Side chains at the interface of a minibinder and a VOC domain protein

We begin with an 88-residue minibinder that lays two helices against the strands of its target, a VOC domain-containing protein from Alphaproteobacteria.

Here is the target: MKLNHINLYSHDTDADRAMFEQYFGLRTLVVRGTKMVIMQDDDGLVLIVNHFENKLEGFGYPQQLDILHIGFIQKSRDAVDALYKRLSGDGWEAQAPRNAHGAWSFYFRAKGGYFIEVTTLTPVRSEEAYQKNQR

And here is the starting design: GYEEILDRALQLNLKLPNEAPAAIKARLRSGEITKKEADAALFKLDYEFIRISIGIIFYMGDLNAKGEDLEAGYERVEAGVKEFMRNR

From the binder's first helix, Glu3 forms a salt bridge with target Arg27, while Leu10 and Leu14 rest on target Val30. On the second helix, Asp46 pairs with the target's Arg32, Lys35 and Lys55, and the binder's Phe49, Ile50, Ile54, Ile57 and Phe58 form a hydrophobic stripe across the strands.

Every structure we discuss, and every gain, loss or lack of change, is estimated by computation, not measured. Each mutant is made from and compared with the working design, meaning the best so far.

We first change isoleucine 57 to glutamine, where the second helix touches target Leu29 and Val46. This mutant is predicted to bind far more weakly, and the model cannot place it reliably. A polar amide probably gains too little between these hydrocarbon side chains to pay for leaving water.

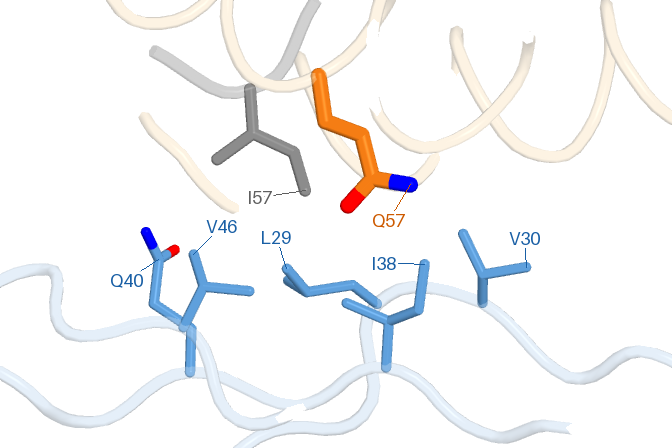
Isoleucine 57 (gray) to glutamine (orange), with the target in blue, including Leu29, Ile38 and Val46. Dashes in these pictures mark polar contacts in a single prediction; the description keeps to bonds found in a majority of the models.

Next is leucine 14 to lysine, on the first helix, where the leucine lies against target Val30 and Arg32. Predicted affinity is about the same, so we keep the leucine. The lysine hydrogen-bonds to the backbone of target Val31, which may offset the lost packing.

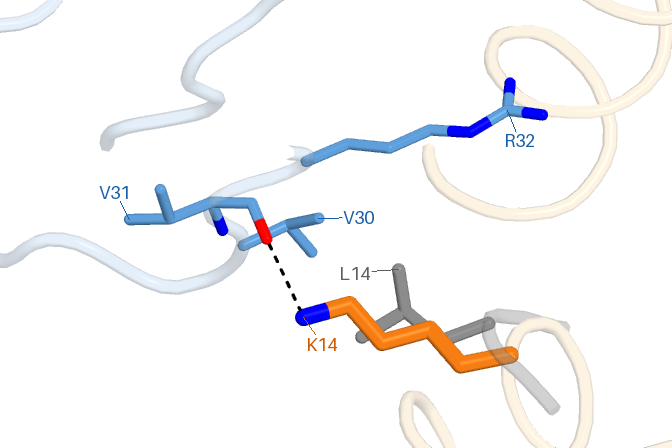
Leucine 14 to lysine, beside target Val30, Val31 and Arg32.

Back over target Leu29 and Val46, we change isoleucine 57 to leucine. The modelled interaction gets much weaker, with no dependable bound arrangement. Leucine matches isoleucine in size and is also hydrophobic, so the position of the branch seems to matter here.

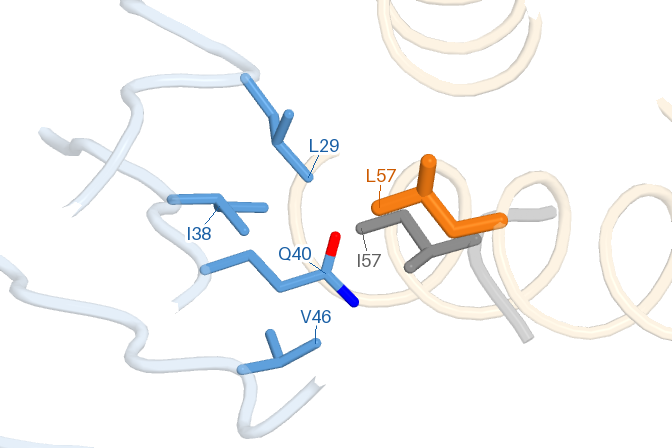
Isoleucine 57 to leucine, overlaid on the working design's pose near target Leu29 and Val46.

Now take isoleucine 50 to proline, in the second helix, where the isoleucine meets target Met36 and Ile48. The mutant is predicted to bind worse, and its placement becomes uncertain. Proline lacks the backbone hydrogen that a helix uses for bonding, so it may distort this stretch.

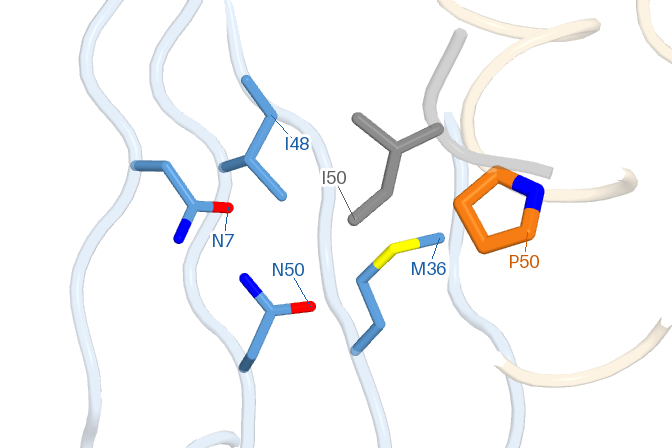
Isoleucine 50 to proline, with target Asn7, Met36 and Ile48.

One turn along, we change serine 53 to isoleucine. The serine only grazes target Ile38. The modelled interaction is essentially unchanged, and the serine stays. Isoleucine does reach target Val30 and Ile38, but binder Leu14 loses Val30, so one contact may simply replace another.

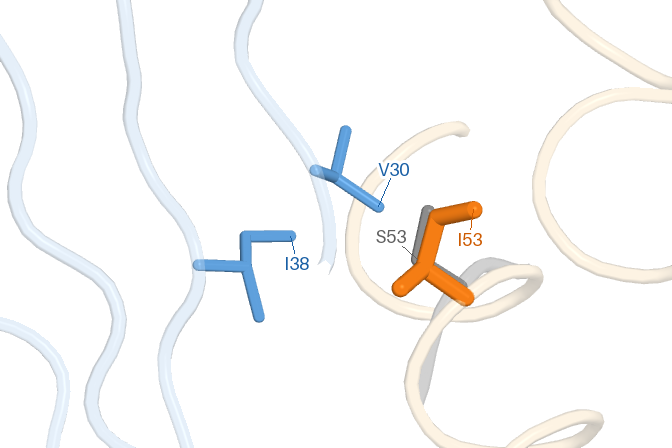
Serine 53 to isoleucine, facing target Val30 and Ile38.

What about phenylalanine 58 to isoleucine? This second-helix ring sits against target Asn4 and Val46. The mutant is predicted to bind about as well and is not carried forward. Isoleucine retains only the Asn4 contact, suggesting that the ring's reach to Val46 is dispensable.

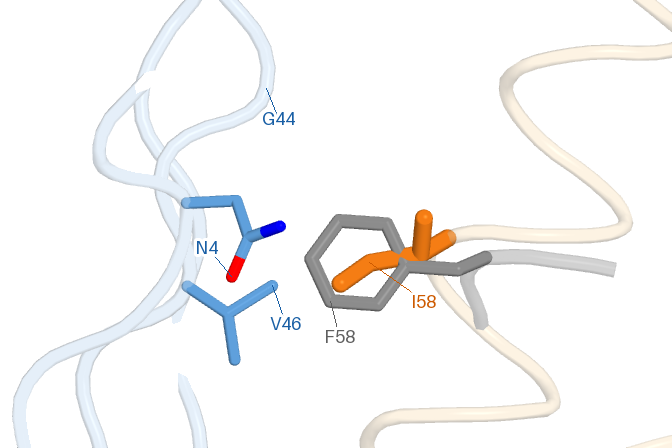
Phenylalanine 58 to isoleucine, near target Asn4, Gly44 and Val46.

We turn to isoleucine 54 to threonine, where the second helix covers target His5 and Ile48. By the model, this mutant is far less likely to bind, and no convincing complex emerges. Threonine keeps the branch near the backbone but is smaller and polar, which probably suits this patch poorly.

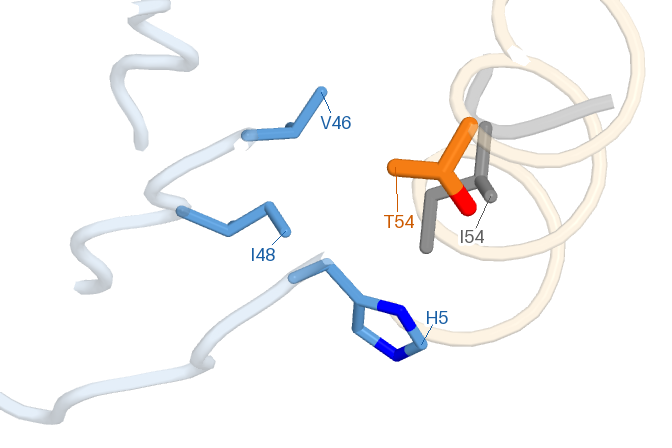
Isoleucine 54 to threonine, over target His5, Val46 and Ile48.

On the first helix, leucine 10 to arginine replaces a side chain resting on target Val30. Predicted affinity is much lower, and the binder has no well-defined position. The likely cost is putting a long, charged group against a nonpolar surface.

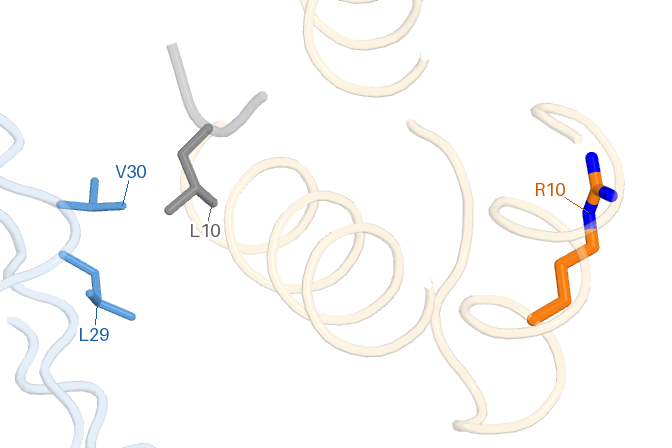
Leucine 10 to arginine, overlaid on the working design's pose beside target Leu29 and Val30.

At the same contact with target Val30, we try leucine 10 to tyrosine. This is predicted to bind more weakly, again without a trustworthy pose. The loss is milder than with arginine, perhaps because the ring offers some hydrophobic surface while still fitting less well than leucine.

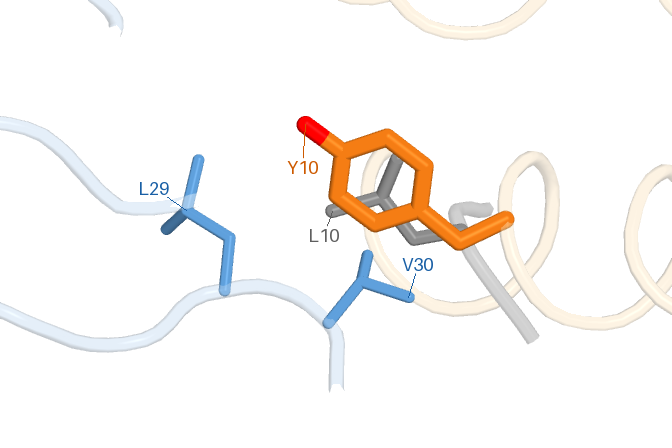
Leucine 10 to tyrosine, with target Leu29 and Val30.

Isoleucine 54 to phenylalanine returns us to the contact with target His5 and Ile48. The mutant is predicted to bind far worse, and its contacts cannot be read with confidence. The ring may be too bulky. Together with threonine, it suggests a site sensitive to both size and polarity.

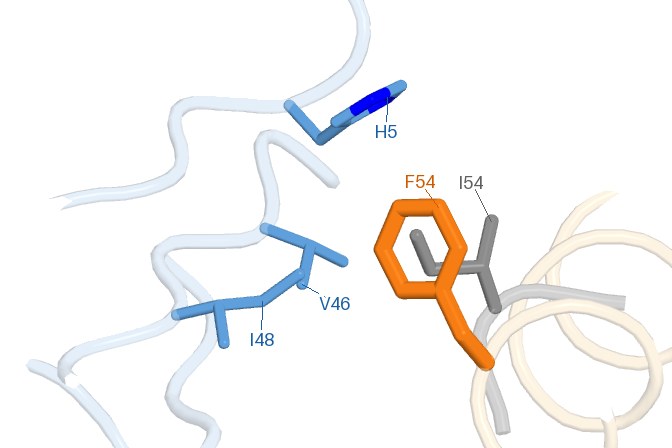
Isoleucine 54 to phenylalanine, next to target His5, Val46 and Ile48.

Now comes isoleucine 57 to methionine, at the contact with target Leu29 and Val46. Predicted affinity is far lower, with no settled binding geometry. Like glutamine and leucine, methionine lacks a branch at its first side-chain carbon, so isoleucine's compact shape may be what fits. Our working design is still the starting one.

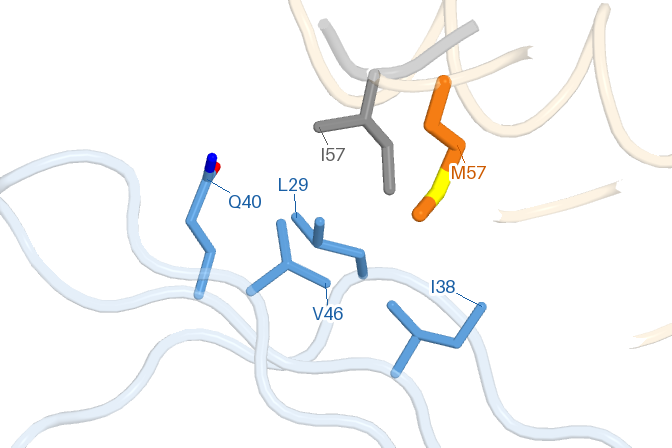
Isoleucine 57 to methionine, among target Leu29, Ile38, Gln40 and Val46.

Consider proline 21 to glutamate, at a first-helix position with no consistent target contact. This mutant is predicted to bind more tightly and becomes the working design. Glu21 forms salt bridges with target Arg32 and Lys35 and also leans on that lysine. Nearby, binder Asp46 gains packing against Lys35, and both it and Ile50 pick up target Phe52. In exchange, the binder's Leu14, Asp46 and Ile50 let go of target Val30, Lys55 and Ile48, respectively. Matching the positive patch is the likely benefit, though removing a proline could also help the helix.

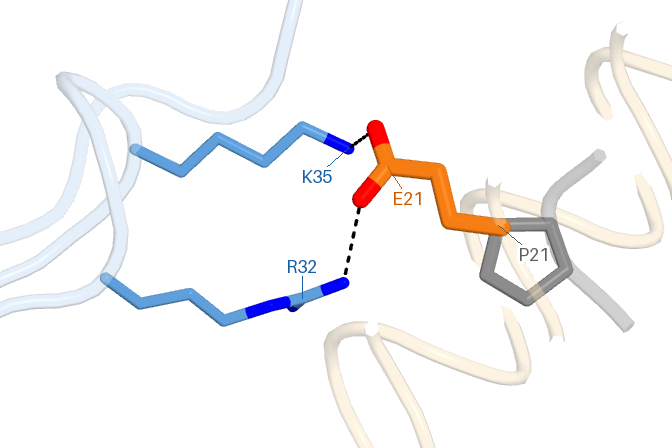
Proline 21 to glutamate, with target Arg32 and Lys35.

With Glu21 in place, we change phenylalanine 58 to lysine, replacing the ring on target Asn4 and Val46. The modelled interaction gets weaker. Lysine finds no lasting partner, and binder Asp46 loses its packing against target Lys35. Since isoleucine was tolerated earlier, hydrophobic character seems more important here than aromaticity.

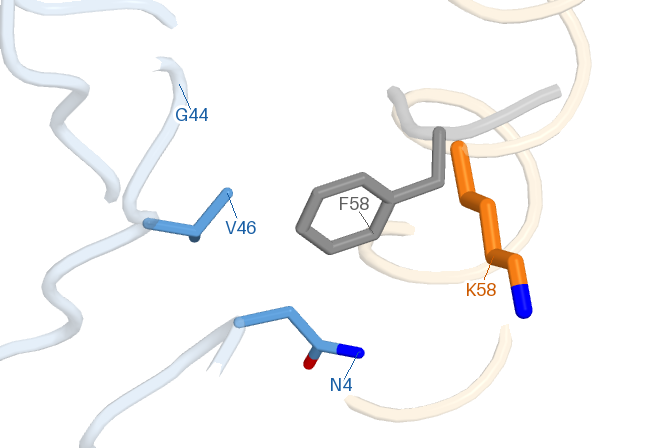
Phenylalanine 58 to lysine, beside target Asn4, Gly44 and Val46.

Next we change aspartate 46 to isoleucine. At this point the aspartate makes salt bridges from the second helix to target Arg32 and Lys35, and touches Phe52. The mutant is less likely to bind, by the model. Isoleucine merely brushes target Arg32 and Met36, and binder Lys25 now lies near the like-charged target Lys35. Binder Phe49 loses target Val30, while Ile50 trades target Phe52 for Ile48. The aspartate probably matters because it balances the surrounding positive charge.

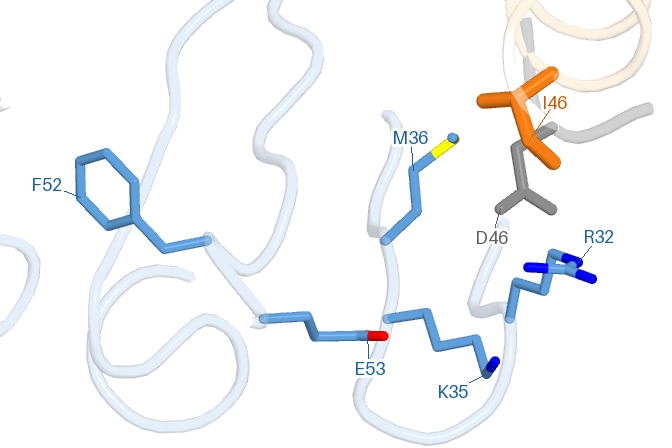
Aspartate 46 to isoleucine, amid target Arg32, Lys35, Met36 and Phe52.

Earlier in that helix, phenylalanine 43 to asparagine replaces a residue with no stable hold on the target. Predicted affinity hardly moves, and we retain the phenylalanine. Asparagine settles against target Lys55 while binder Asp46 loses packing on target Lys35, and these changes may cancel.

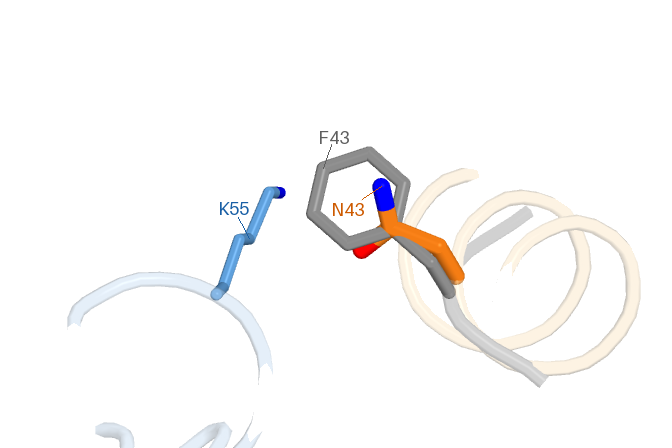
Phenylalanine 43 to asparagine, near target Lys55.

Now we change isoleucine 50 to methionine. In the working design, the isoleucine touches target Met36 and Phe52. The modelled interaction gets stronger, so Met50 is carried forward with Glu21. Methionine keeps both neighbours and extends to target Asn7 and Ile48. Its longer, flexible chain probably fills this space more fully, and unlike proline it sits comfortably in a helix.

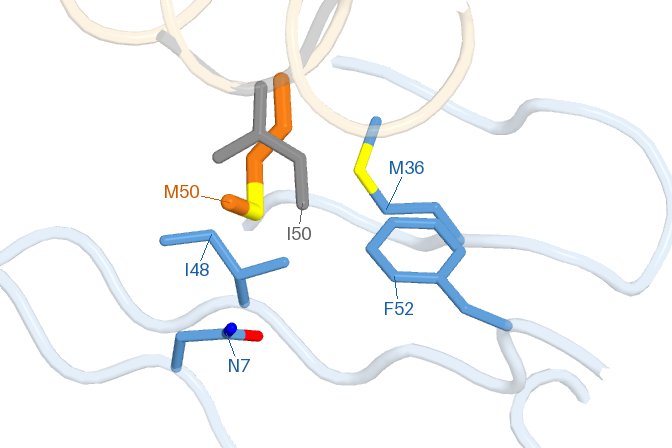
Isoleucine 50 to methionine, among target Asn7, Met36, Ile48 and Phe52.

In this background we try phenylalanine 43 to aspartate, with the ring now lying against target Phe52 and Lys55. The mutant is predicted to bind about equally well, leaving the working design unchanged. Aspartate touches Lys55 and forms a salt bridge with it, but gives up Phe52, and binder Leu10 slips off target Val30. The charge pair may only repay the lost packing.

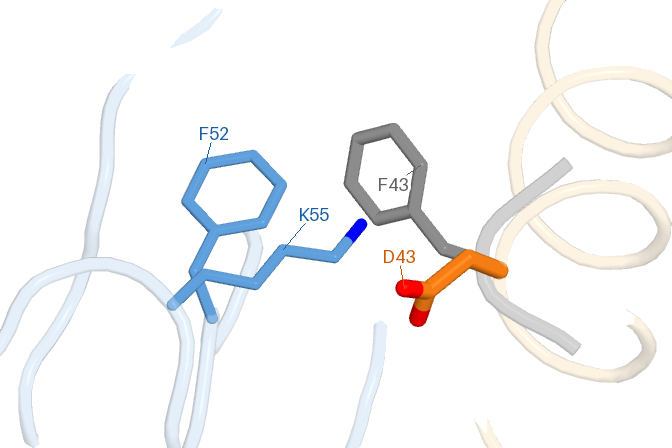
Phenylalanine 43 to aspartate, with target Phe52 and Lys55.

On the first helix, we change proline 17 to threonine, where the proline just skims target Arg32. Predicted affinity is much higher, and we keep the mutation. Threonine rests against Arg32, and binder Leu14 regains target Val30 as Leu10 loses it. These modest shifts do not readily explain so large an effect. Removing the proline may let the helix take a more favourable shape.

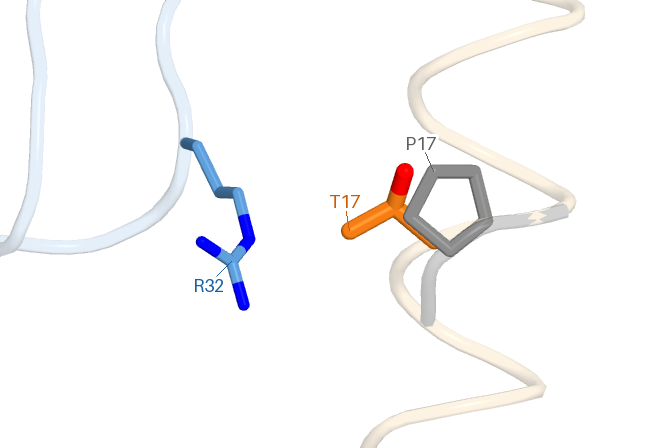
Proline 17 to threonine, beside target Arg32.

The best design overall therefore carries Thr17, Glu21 and Met50. It is predicted to bind far better than the start, and the model is confident of its interface.

Here is its sequence: GYEEILDRALQLNLKLTNEAEAAIKARLRSGEITKKEADAALFKLDYEFMRISIGIIFYMGDLNAKGEDLEAGYERVEAGVKEFMRNR

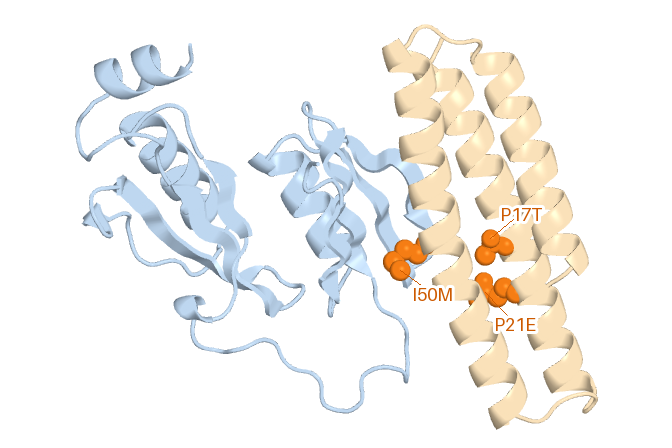
The whole final complex, with the target pale blue, the binder pale orange, and the changed side chains Thr17, Glu21 and Met50 as orange spheres.

So what does this target want from a binder? The predictions favor a closely fitted hydrophobic face: Ile57 on target Leu29 and Val46, Ile54 on target His5 and Ile48, and a flexible Met50 reaching target Asn7, Met36 and Ile48. Leu10 is preferred to the larger residues tried, and position 58 accepts either phenylalanine or isoleucine. Binder Phe49 also belongs to this face, though it was never varied.

Beside that face, the predictions favor acidic residues at binder positions 21 and 46, opposite target Arg32 and Lys35, and threonine over proline at 17. Positions 14, 43 and 53 are more forgiving, and the new contacts made there bring no clear predicted gain. The things to avoid are prolines along the contacting helices, changes of shape or polarity at 54 and 57, positive charge at 10 or 58, and loss of the negative charge at 46.